# Reshaping a minibinder against a DUF1667 protein

A phenylalanine on one of the target's helices stood out at this site, with aromatic rings of the binder gathered around it. Nearby lay a target strand that paired with the binder's fourth strand, and a loop running through isoleucine, valine, cysteine and proline. The target was a DUF1667 domain-containing protein from Bacillota, and the minibinder was 70 residues long.

Target sequence: METKEMICIVCPVGCHMQISEDKESETGYRVTGATCNRGPIYGVKELSNPTRLLTSTVKIHGGILPRIPVRTDTEIPKNKIFEVMEVINSIELNAPIKMGQILADNVLGLGVNIISSKSVSA

Starting binder: WHFDSNWEILRAKRKKDEYGNPMNVTLLRHKKTGYIMVVVMRDPKGDGEYEPEYHMYKKEEDIDEDEFFN

In silico complex, binder last:
Amino acid sequence: METKEMICIVCPVGCHMQISEDKESETGYRVTGATCNRGPIYGVKELSNPTRLLTSTVKIHGGILPRIPVRTDTEIPKNKIFEVMEVINSIELNAPIKMGQILADNVLGLGVNIISSKSVSA
Amino acid sequence: WHFDSNWEILRAKRKKDEYGNPMNVTLLRHKKTGYIMVVVMRDPKGDGEYEPEYHMYKKEEDIDEDEFFN
Repeated sequence: METKEMICIVCPVGCHMQISEDKESETGYRVTGATCNRGPIYGVKELSNPTRLLTSTVKIHGGILPRIPVRTDTEIPKNKIFEVMEVINSIELNAPIKMGQILADNVLGLGVNIISSKSVSA
Repeated sequence: WHFDSNWEILRAKRKKDEYGNPMNVTLLRHKKTGYIMVVVMRDPKGDGEYEPEYHMYKKEEDIDEDEFFN
């Protein structure tokens, strides 16, 4: 593995870290650029996690709020996050909406749905 | 994918959740697309084992920043 540059997001400092493989270390990685011991832990975990749950909001008409929260019902591949956002951004709703309602089915053929996280009455 | 130099931090704050556990909230912008990410890094056990939440938005105006930062 080549050296990866990563921004640490575990504290407000936002250290710019460099991470490379190191077979002789305890974790198998070498991390530089962190100012605390939490950065290396975060960096190693981030490199090993290929998926994530994603949340956002979409526009809604006919309710008391202009936007409602939505989420993926399962984890999505990290390399698809921008494409999933394009689908989410295309959604506009009309109240009423029920929590758990499927708003987009089988997004990008991933087996993942976009669902509402909130009920909104008309 | 991970947060690299294609992203910039706009705002960050360390705070406590409703149970008193530490958390860090970071607002980032993707430089080329303008997409906004809010990451909530919860540490529910206090041992550095973070459970992140990823909230992504097309633009900053779509965020209720008070919900995340206050």

All structures and binding outcomes here were predicted by computation, and none came from an assay. Each step made swaps in the parent sequence, meaning the best binder up to that point. Swaps always refer to binder residues.

## The paired strand and the periphery

Step 1 was I36Y/Y54F/D62Y. Binder I36 had no lasting target contact, Y54 on strand 4 hydrogen-bonded to target R52, and D62 in a loop formed a salt bridge with target R67. This binder was predicted to be a stronger hit and became the parent sequence. F54 still lay against R52 and kept the backbone pairing with target T55, Y62 rested on R67, and Y36 stayed out of contact. Aromatic faces can stack on arginine, which may have compensated for the lost polar bonds.

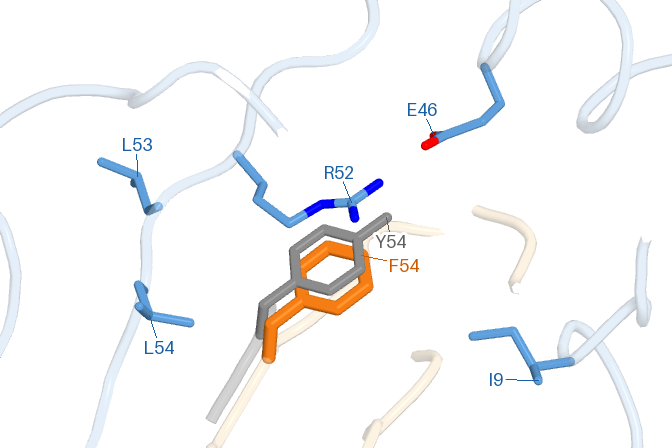
Y54F near target I9, R52 and L53, with the old side chain in gray, the new one in orange and target residues in blue. Throughout, dashed lines are the polar contacts of just the one model drawn; the text follows the consensus of the predictions, so the two can differ.

Step 2, N6D/R11K/F68Y, changed loop, strand and helix residues that made no regular contact with the target. The model indicated essentially unaltered binding, and the parent sequence stayed. The replacements were conservative and also remained off the interface.

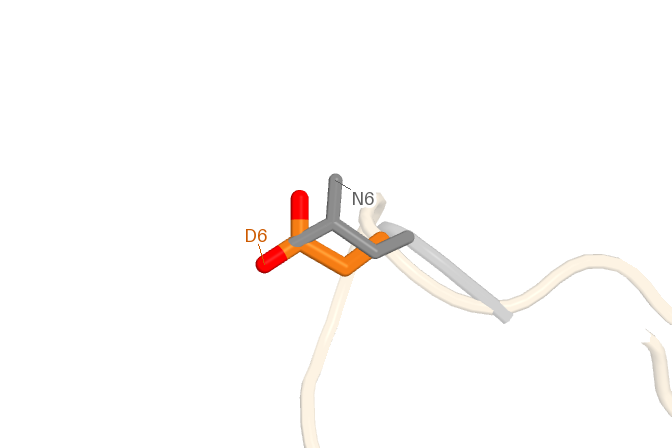
N6D, with no target residue near enough to be drawn.

## The helix face and its surroundings

Step 3 brought Y35T/Y50L. On strand 3, binder Y35 covered target F82 and M85 and hydrogen-bonded to E86 and N89, while Y50 in a loop touched target V10. The pair was predicted to hurt binding and was dropped. L50 still met V10, but T35 retained only F82. Threonine has a hydroxyl yet lacks tyrosine's reach, a likely source of the loss.

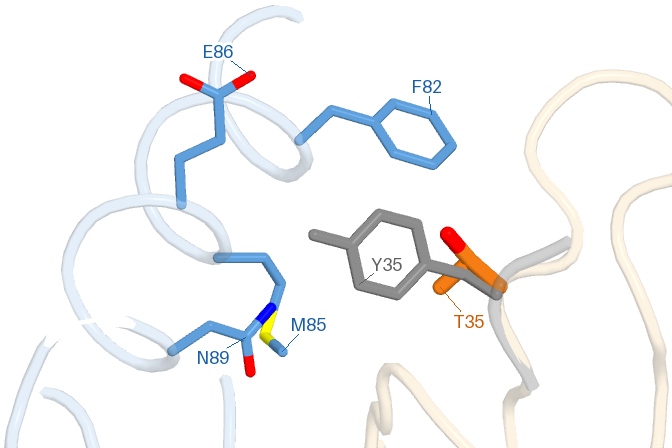
Y35T beside target F82, M85, E86 and N89.

Step 4 was D4Y/A12I/K58Q/Y62K. Binder D4 grazed target E5 and I7, while A12, K58 and Y62 met target P12, N89 and R67, respectively. The result was a weaker predicted hit than the parent sequence. Y4 gained contact with target I7, I9 and Y42, and I12 and Q58 kept their partners. However, K62 put a positive charge beside R67, and that repulsion may have outweighed the added packing.

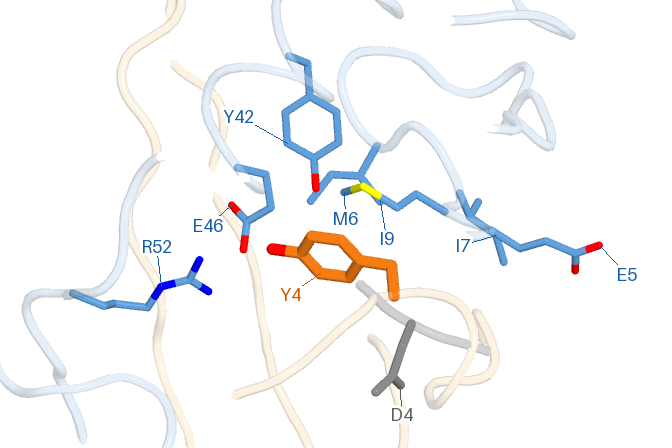
D4Y among target residues including I7, I9 and Y42.

In step 5, N24D/L28A/E49R/Y57K, binder N24 had been bonded to the backbone of target V10, L28 had brushed target I9, E49 had been free and Y57 had lain on target S56. Modelled binding was severely impaired. D24 lost its hydrogen bond and A28 its slight contact, while R49 stayed free and K57 touched target S56 and T57. These modest changes do not readily explain so large a fall.

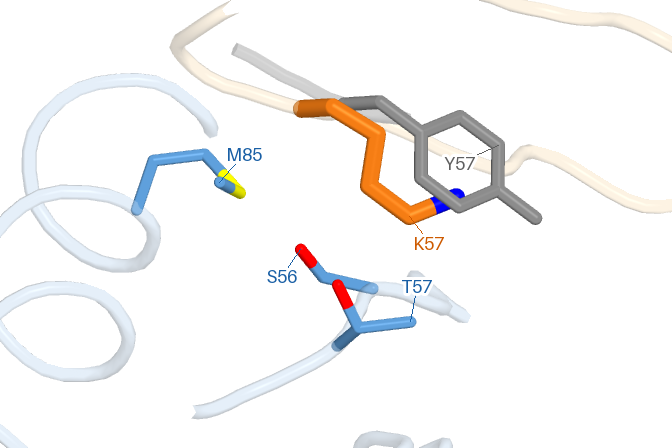
Y57K next to target S56, T57 and M85.

Step 6 tried H30L/M56A. Binder H30 on strand 2 leaned on target F82, and M56 on strand 4 sat among target L54, I81, F82 and M85. These swaps were expected to hurt binding. L30 still touched F82 and A56 preserved the backbone pairing, but A56 no longer reached I81 or F82. A methyl group probably left this hydrophobic pocket underfilled.

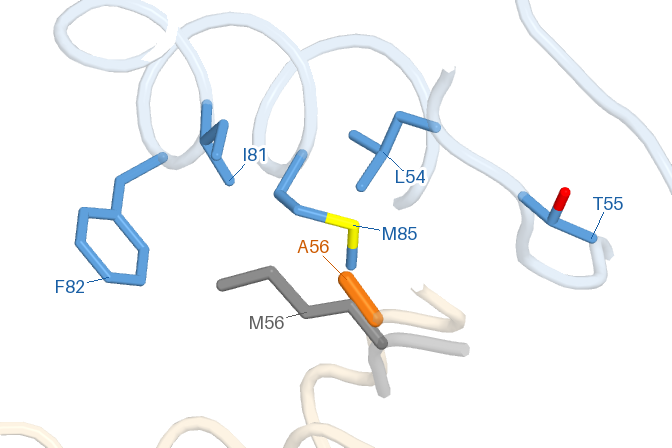
M56A amid target L54, I81, F82 and M85.

## Around the target's proline loop

Step 7 was N24R/T26I/T33L/V39I. Binder N24 bonded to the target's V10 backbone, T26 skimmed target I9, V39 rested on it, and T33 touched target F82. This binder was a stronger predicted hit and took over as the parent sequence. The pose shifted: R24 lay against target P12, and binder R14 bonded to the P12 backbone. L33 stayed on F82, while I26 and I39 had no persistent contact. The gain may have come from reseating the binder on the loop, with no single swap isolated.

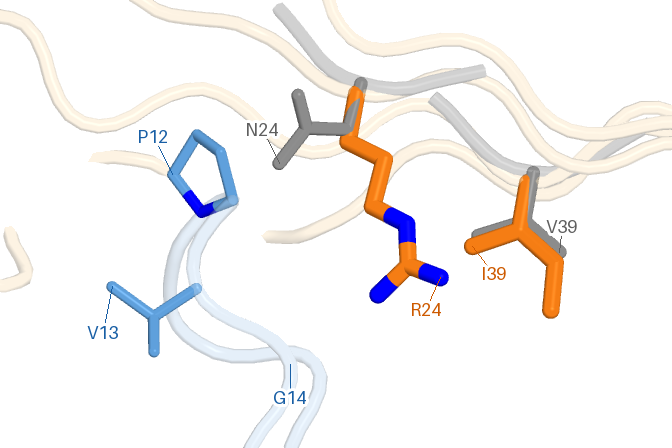
N24R and V39I near target P12, V13 and G14, with the old binder laid onto the new pose.

Step 8, Y19N/K45E, altered binder loop residues that were not engaged with the target. Computed binding was about the same, so the parent sequence remained. Neither newcomer found a partner, suggesting that even a charge reversal could be tolerated there.

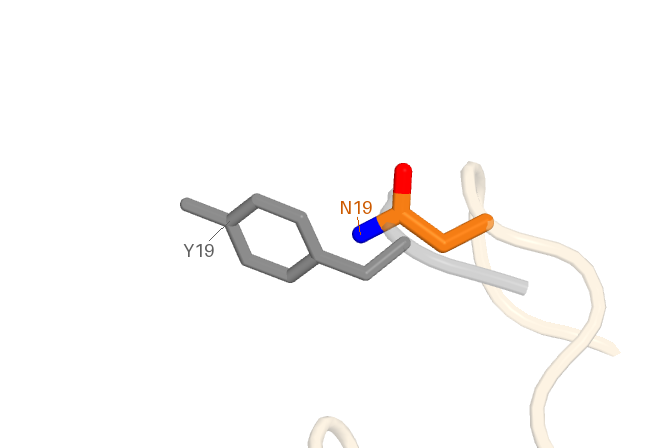
Y19N, with no target residue close enough to appear.

Step 9 combined R24H/Y35F. Binder R24 rested on target P12, and Y35 covered target F82 and M85 while bonding to N89. The combination was predicted to hurt binding badly. H24 bonded to the backbone of target I9 and V10, but the pose moved and binder R14 lost its bonds to the loop. F35 kept the hydrophobic contacts without the bond to N89. Either the missing hydroxyl or the displacement could have been responsible.

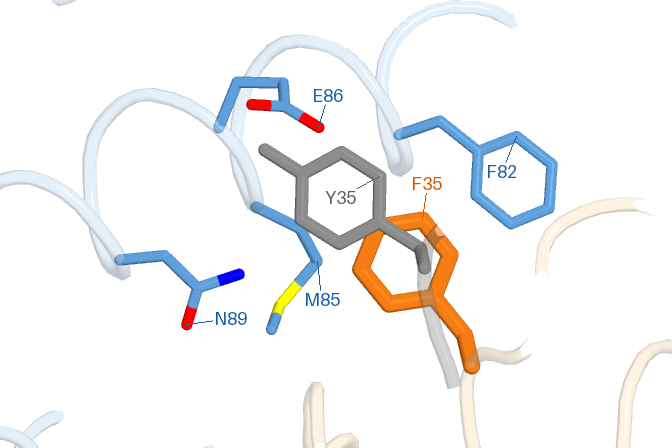
Y35F facing target F82, M85, E86 and N89.

## Strand 4 and neighboring contacts

Step 10 was F54R/Y57P. Binder F54 lay between target I9 and R52 and paired with the T55 backbone, while Y57 only lightly touched target S56, T57 and M85. The binder was a far weaker predicted hit than the parent sequence, with no reliable placement on the target. New contacts could not be read, but arginine would bring like charge toward R52, and proline, lacking a backbone NH, could distort the strand.

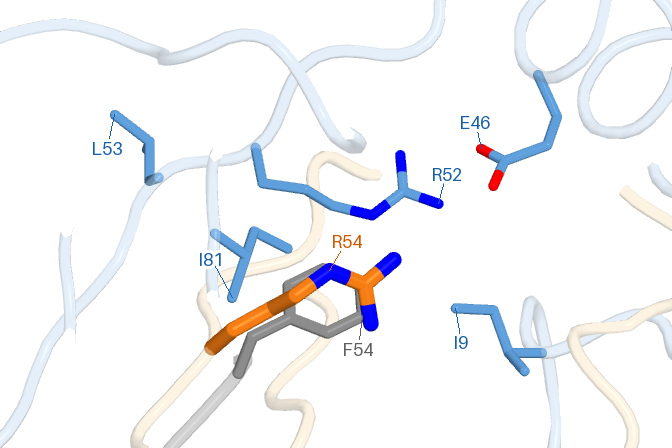
F54R near target I9, R52 and L53.

Step 11 made Y35A/P52Q/K58R/Y62F. Binder Y35 met target F82, M85 and N89, while P52, K58 and Y62 touched target I9, N89 and R67, respectively. The model reported impaired binding. Q52 bonded to the target's V10 backbone, and R58 to target S56, T57 and N89, though it also approached the positive R67. A35 and F62 both fell out of contact. The new hydrogen bonds apparently could not offset the lost aromatic contacts and possible repulsion.

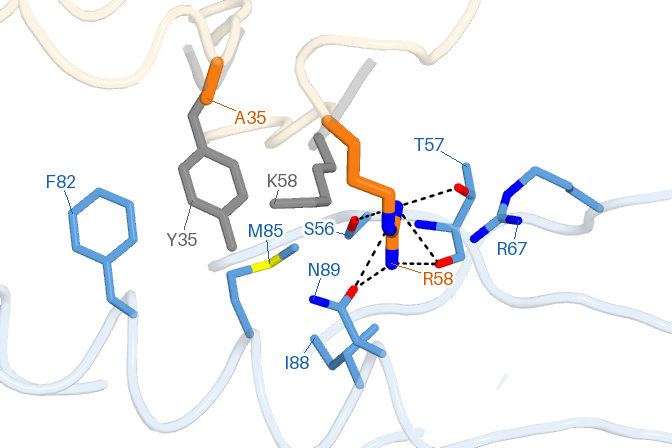
K58R and Y35A near target T57, R67, F82, M85 and N89.

Step 12 involved P22R/D43T/H55V. Binder P22 grazed target P12, H55 lay on target T55, and D43 in a loop touched target C11 and formed a salt bridge with R38. The set was predicted to hurt binding. R22 and V55 behaved much like their predecessors, but T43 only brushed P12. Removing the acid opposite R38 was a plausible cause, although the same bridge had vanished in step 8 without a clear cost.

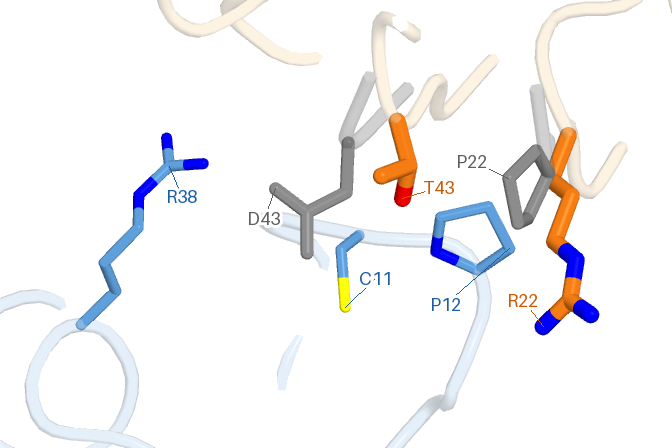
D43T and P22R near target C11, P12 and R38.

## The rim of the site

Step 13, R24N/L33T/Y62D, restored starting residues at binder positions that touched target P12, F82 and R67, respectively. This gave a much weaker predicted hit. N24 regained its bond to target V10, D62 regained its salt bridge, and T33 stayed on F82. Yet the pose shifted and binder R14 let go of the target's P12 and V13 backbone. As in step 9, replacing R24 coincided with losing this grip.

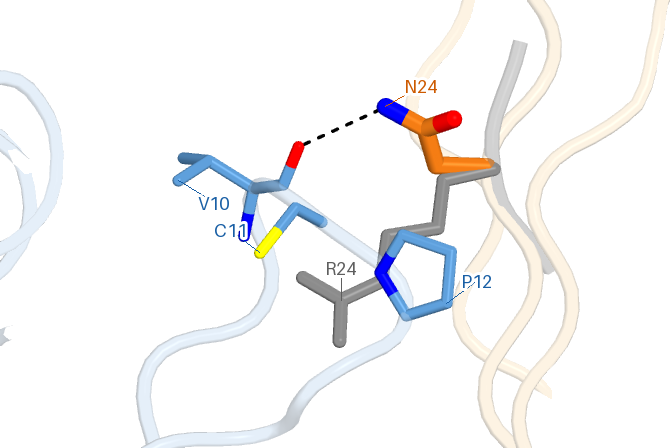
R24N beside target V10, C11 and P12, with the old binder superimposed on the new pose.

Step 14 was E8I/R24D/F54Y/E60M. Binder E8 and E60 were off the interface, R24 sat on target P12, and F54 contacted target I9 and R52. Modelled binding was impaired. I8 and M60 stayed free, D24 scarcely reached the target, and Y54 bonded to R52 but left I9. The pose again moved and binder R14 lost its bond to P12, supporting the inference that R24 helped seat the loop.

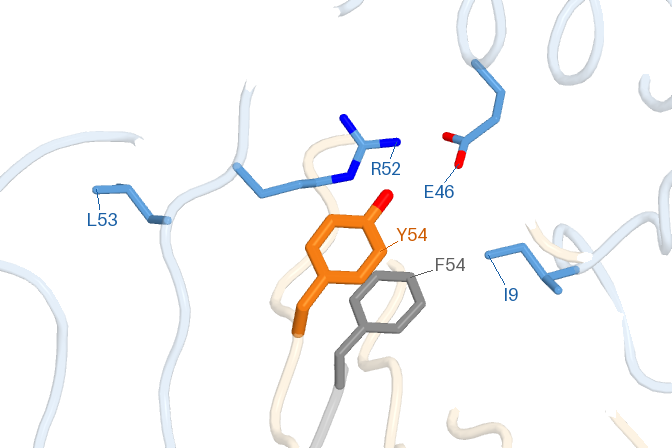
F54Y alongside target I9, E46 and R52.

Step 15 paired L33T/E60K, both in binder loops. L33 touched target F82, and E60 had no regular partner. The swaps were predicted to help binding, and this became the parent sequence. T33 still met F82 and K60 remained free. Elsewhere, binder Y35 recovered its bond to target E86 and M41 gained target V10 and P12, although W1 lost backbone bonds. The benefit seemed indirect, and it suggested that L33T was not the main problem in step 13.

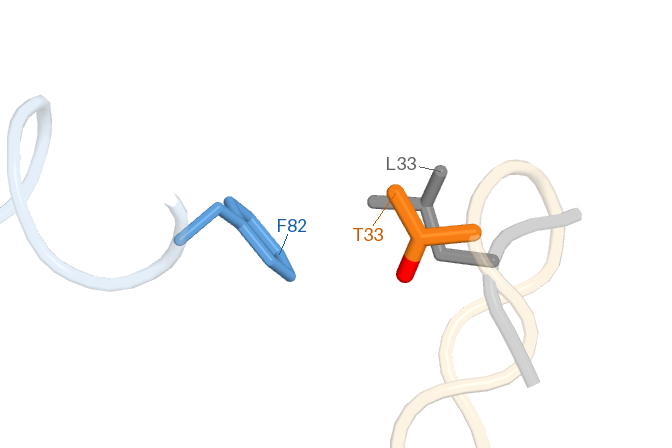
L33T next to target F82.

## The pocket beside F82

Step 16 was T33Y/M56N. Binder T33 touched target F82, and M56 filled the pocket of target L54, I81, F82 and M85. The binder was a far weaker predicted hit, and its position on the target was uncertain. Asparagine would put a short polar amide among greasy side chains, while tyrosine may have crowded F82.

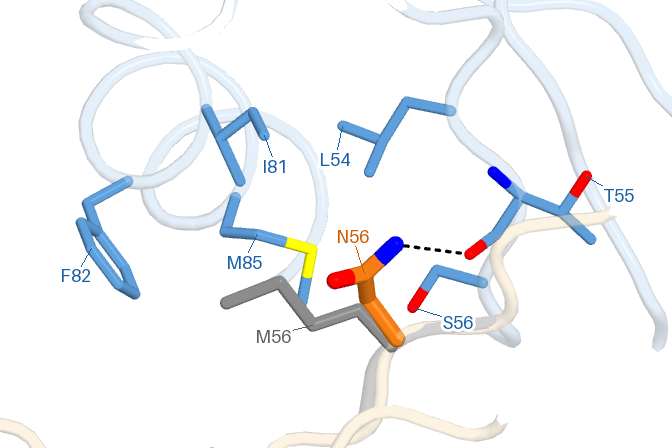
M56N among target L54, I81, F82 and M85.

Step 17 made D4Y/E49L/F54S/M56R. Binder D4 and E49 formed salt bridges with target K78 and R38, respectively, while F54 and M56 anchored strand 4. Computed binding was drastically impaired, and no trustworthy complex emerged. The swaps removed both acids and the ring beside target R52, and aimed a charge at the hydrophobic pocket, any of which could have contributed.

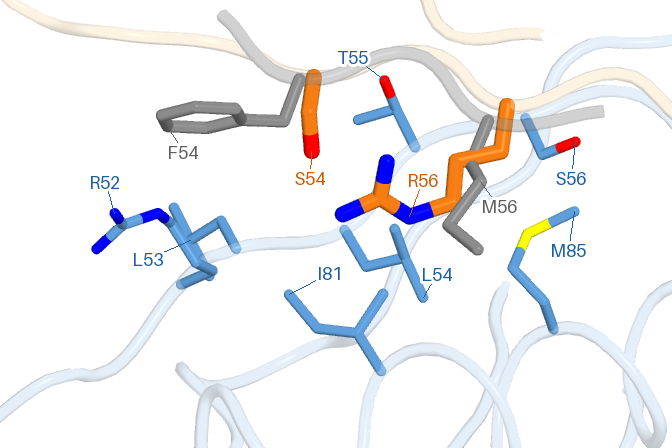
M56R and F54S near target R52, L54, I81 and M85.

## The N-terminus and the loop contacts

Step 18 tried W1V/H30Q. Binder W1 rested on target I7, and H30 on target F82. The pair was expected to hurt binding. V1 touched target I9 and made backbone bonds to I7 and Y42, and Q30 still met F82. However, binder R24 lost target P12, and M41 lost V10 and C11. Removing the rings may have loosened the fit, though the contacts did not show how.

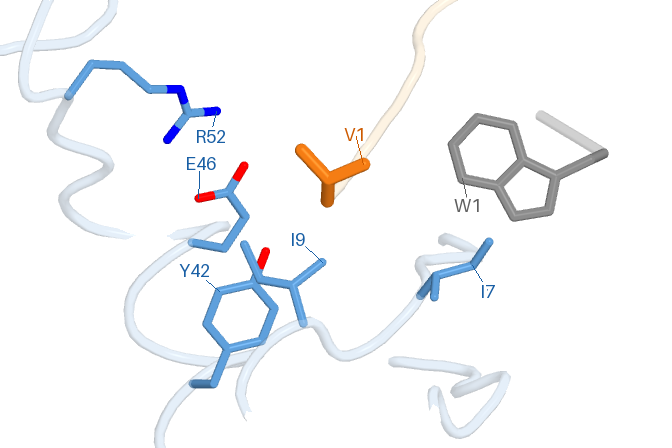
W1V near target I7, I9 and Y42, with the old binder overlaid on the new pose.

Step 19 was M41H/E49D/Y50F/K58N. Binder M41 on strand 3 spanned target I9 through P12, Y50 covered V10 through P12, E49 paired with target R38, and K58 touched target N89. This binder was a weaker predicted hit than the parent sequence. D49 and N58 kept their partners and H41 bonded to the I9 backbone, but both H41 and F50 lost V10. Thinner coverage of this hydrophobic loop probably mattered.

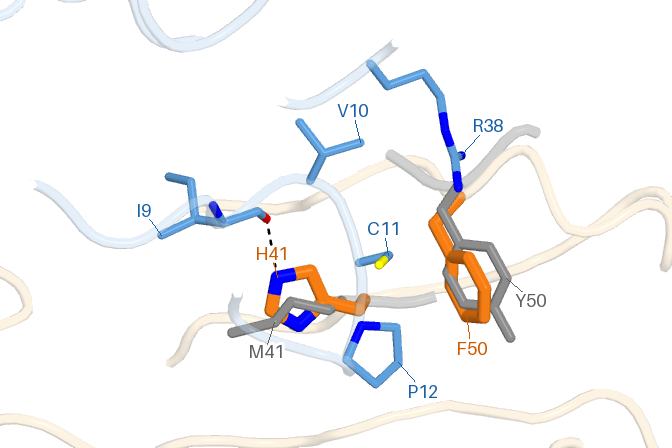
M41H and Y50F around target I9, V10, C11, P12 and R38.

## What the target wants from a binder

The best design came from step 15 and carried N24R/T26I/I36Y/V39I/Y54F/E60K/D62Y relative to the start. It was predicted to bind far better than the starting binder, with a confidently modelled interface.

Final binder: WHFDSNWEILRAKRKKDEYGNPMRVILLRHKKTGYYMVIVMRDPKGDGEYEPEFHMYKKKEYIDEDEFFN

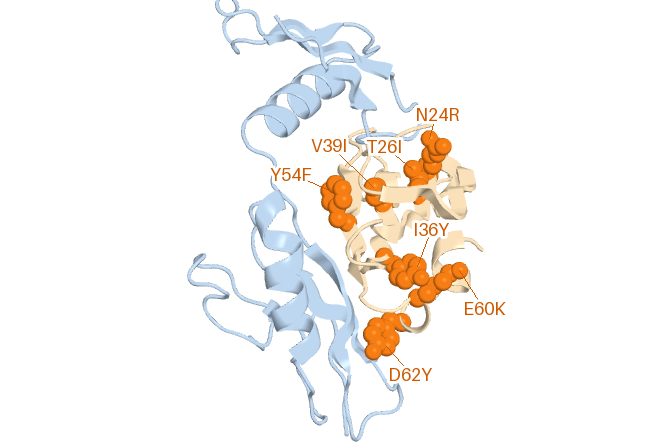
The whole final complex, with the target in pale blue, the binder in pale orange and side chains that differ from the start as orange spheres.

Because swaps came in groups, preferences at individual positions remain inferences. The predictions favor an intact binder strand 4 paired with target T55. On it, M56 supplies a long nonpolar side chain for the L54, I81, F82 and M85 pocket, and F54 a ring between target I9 and R52. Binder position 35 favors tyrosine, whose ring covers target F82 and M85 while its hydroxyl reaches E86 and N89.

At the target's I9 to P12 loop, the predictions favor broad packing from binder M41 and Y50, with R24 on P12 and R14 bonded to its backbone. Around the rim, they favor binder Y62 against target R67, and are consistent with keeping acids opposite target R38 and K78.

They disfavor small, polar or charged residues at binder position 56, losing the ring at 54, replacing Y35 or R24, proline in the paired strand, and added positive charge near target R52 or R67. Extra hydrogen bonds repeatedly failed to rescue designs that gave up packing or shifted off the loop.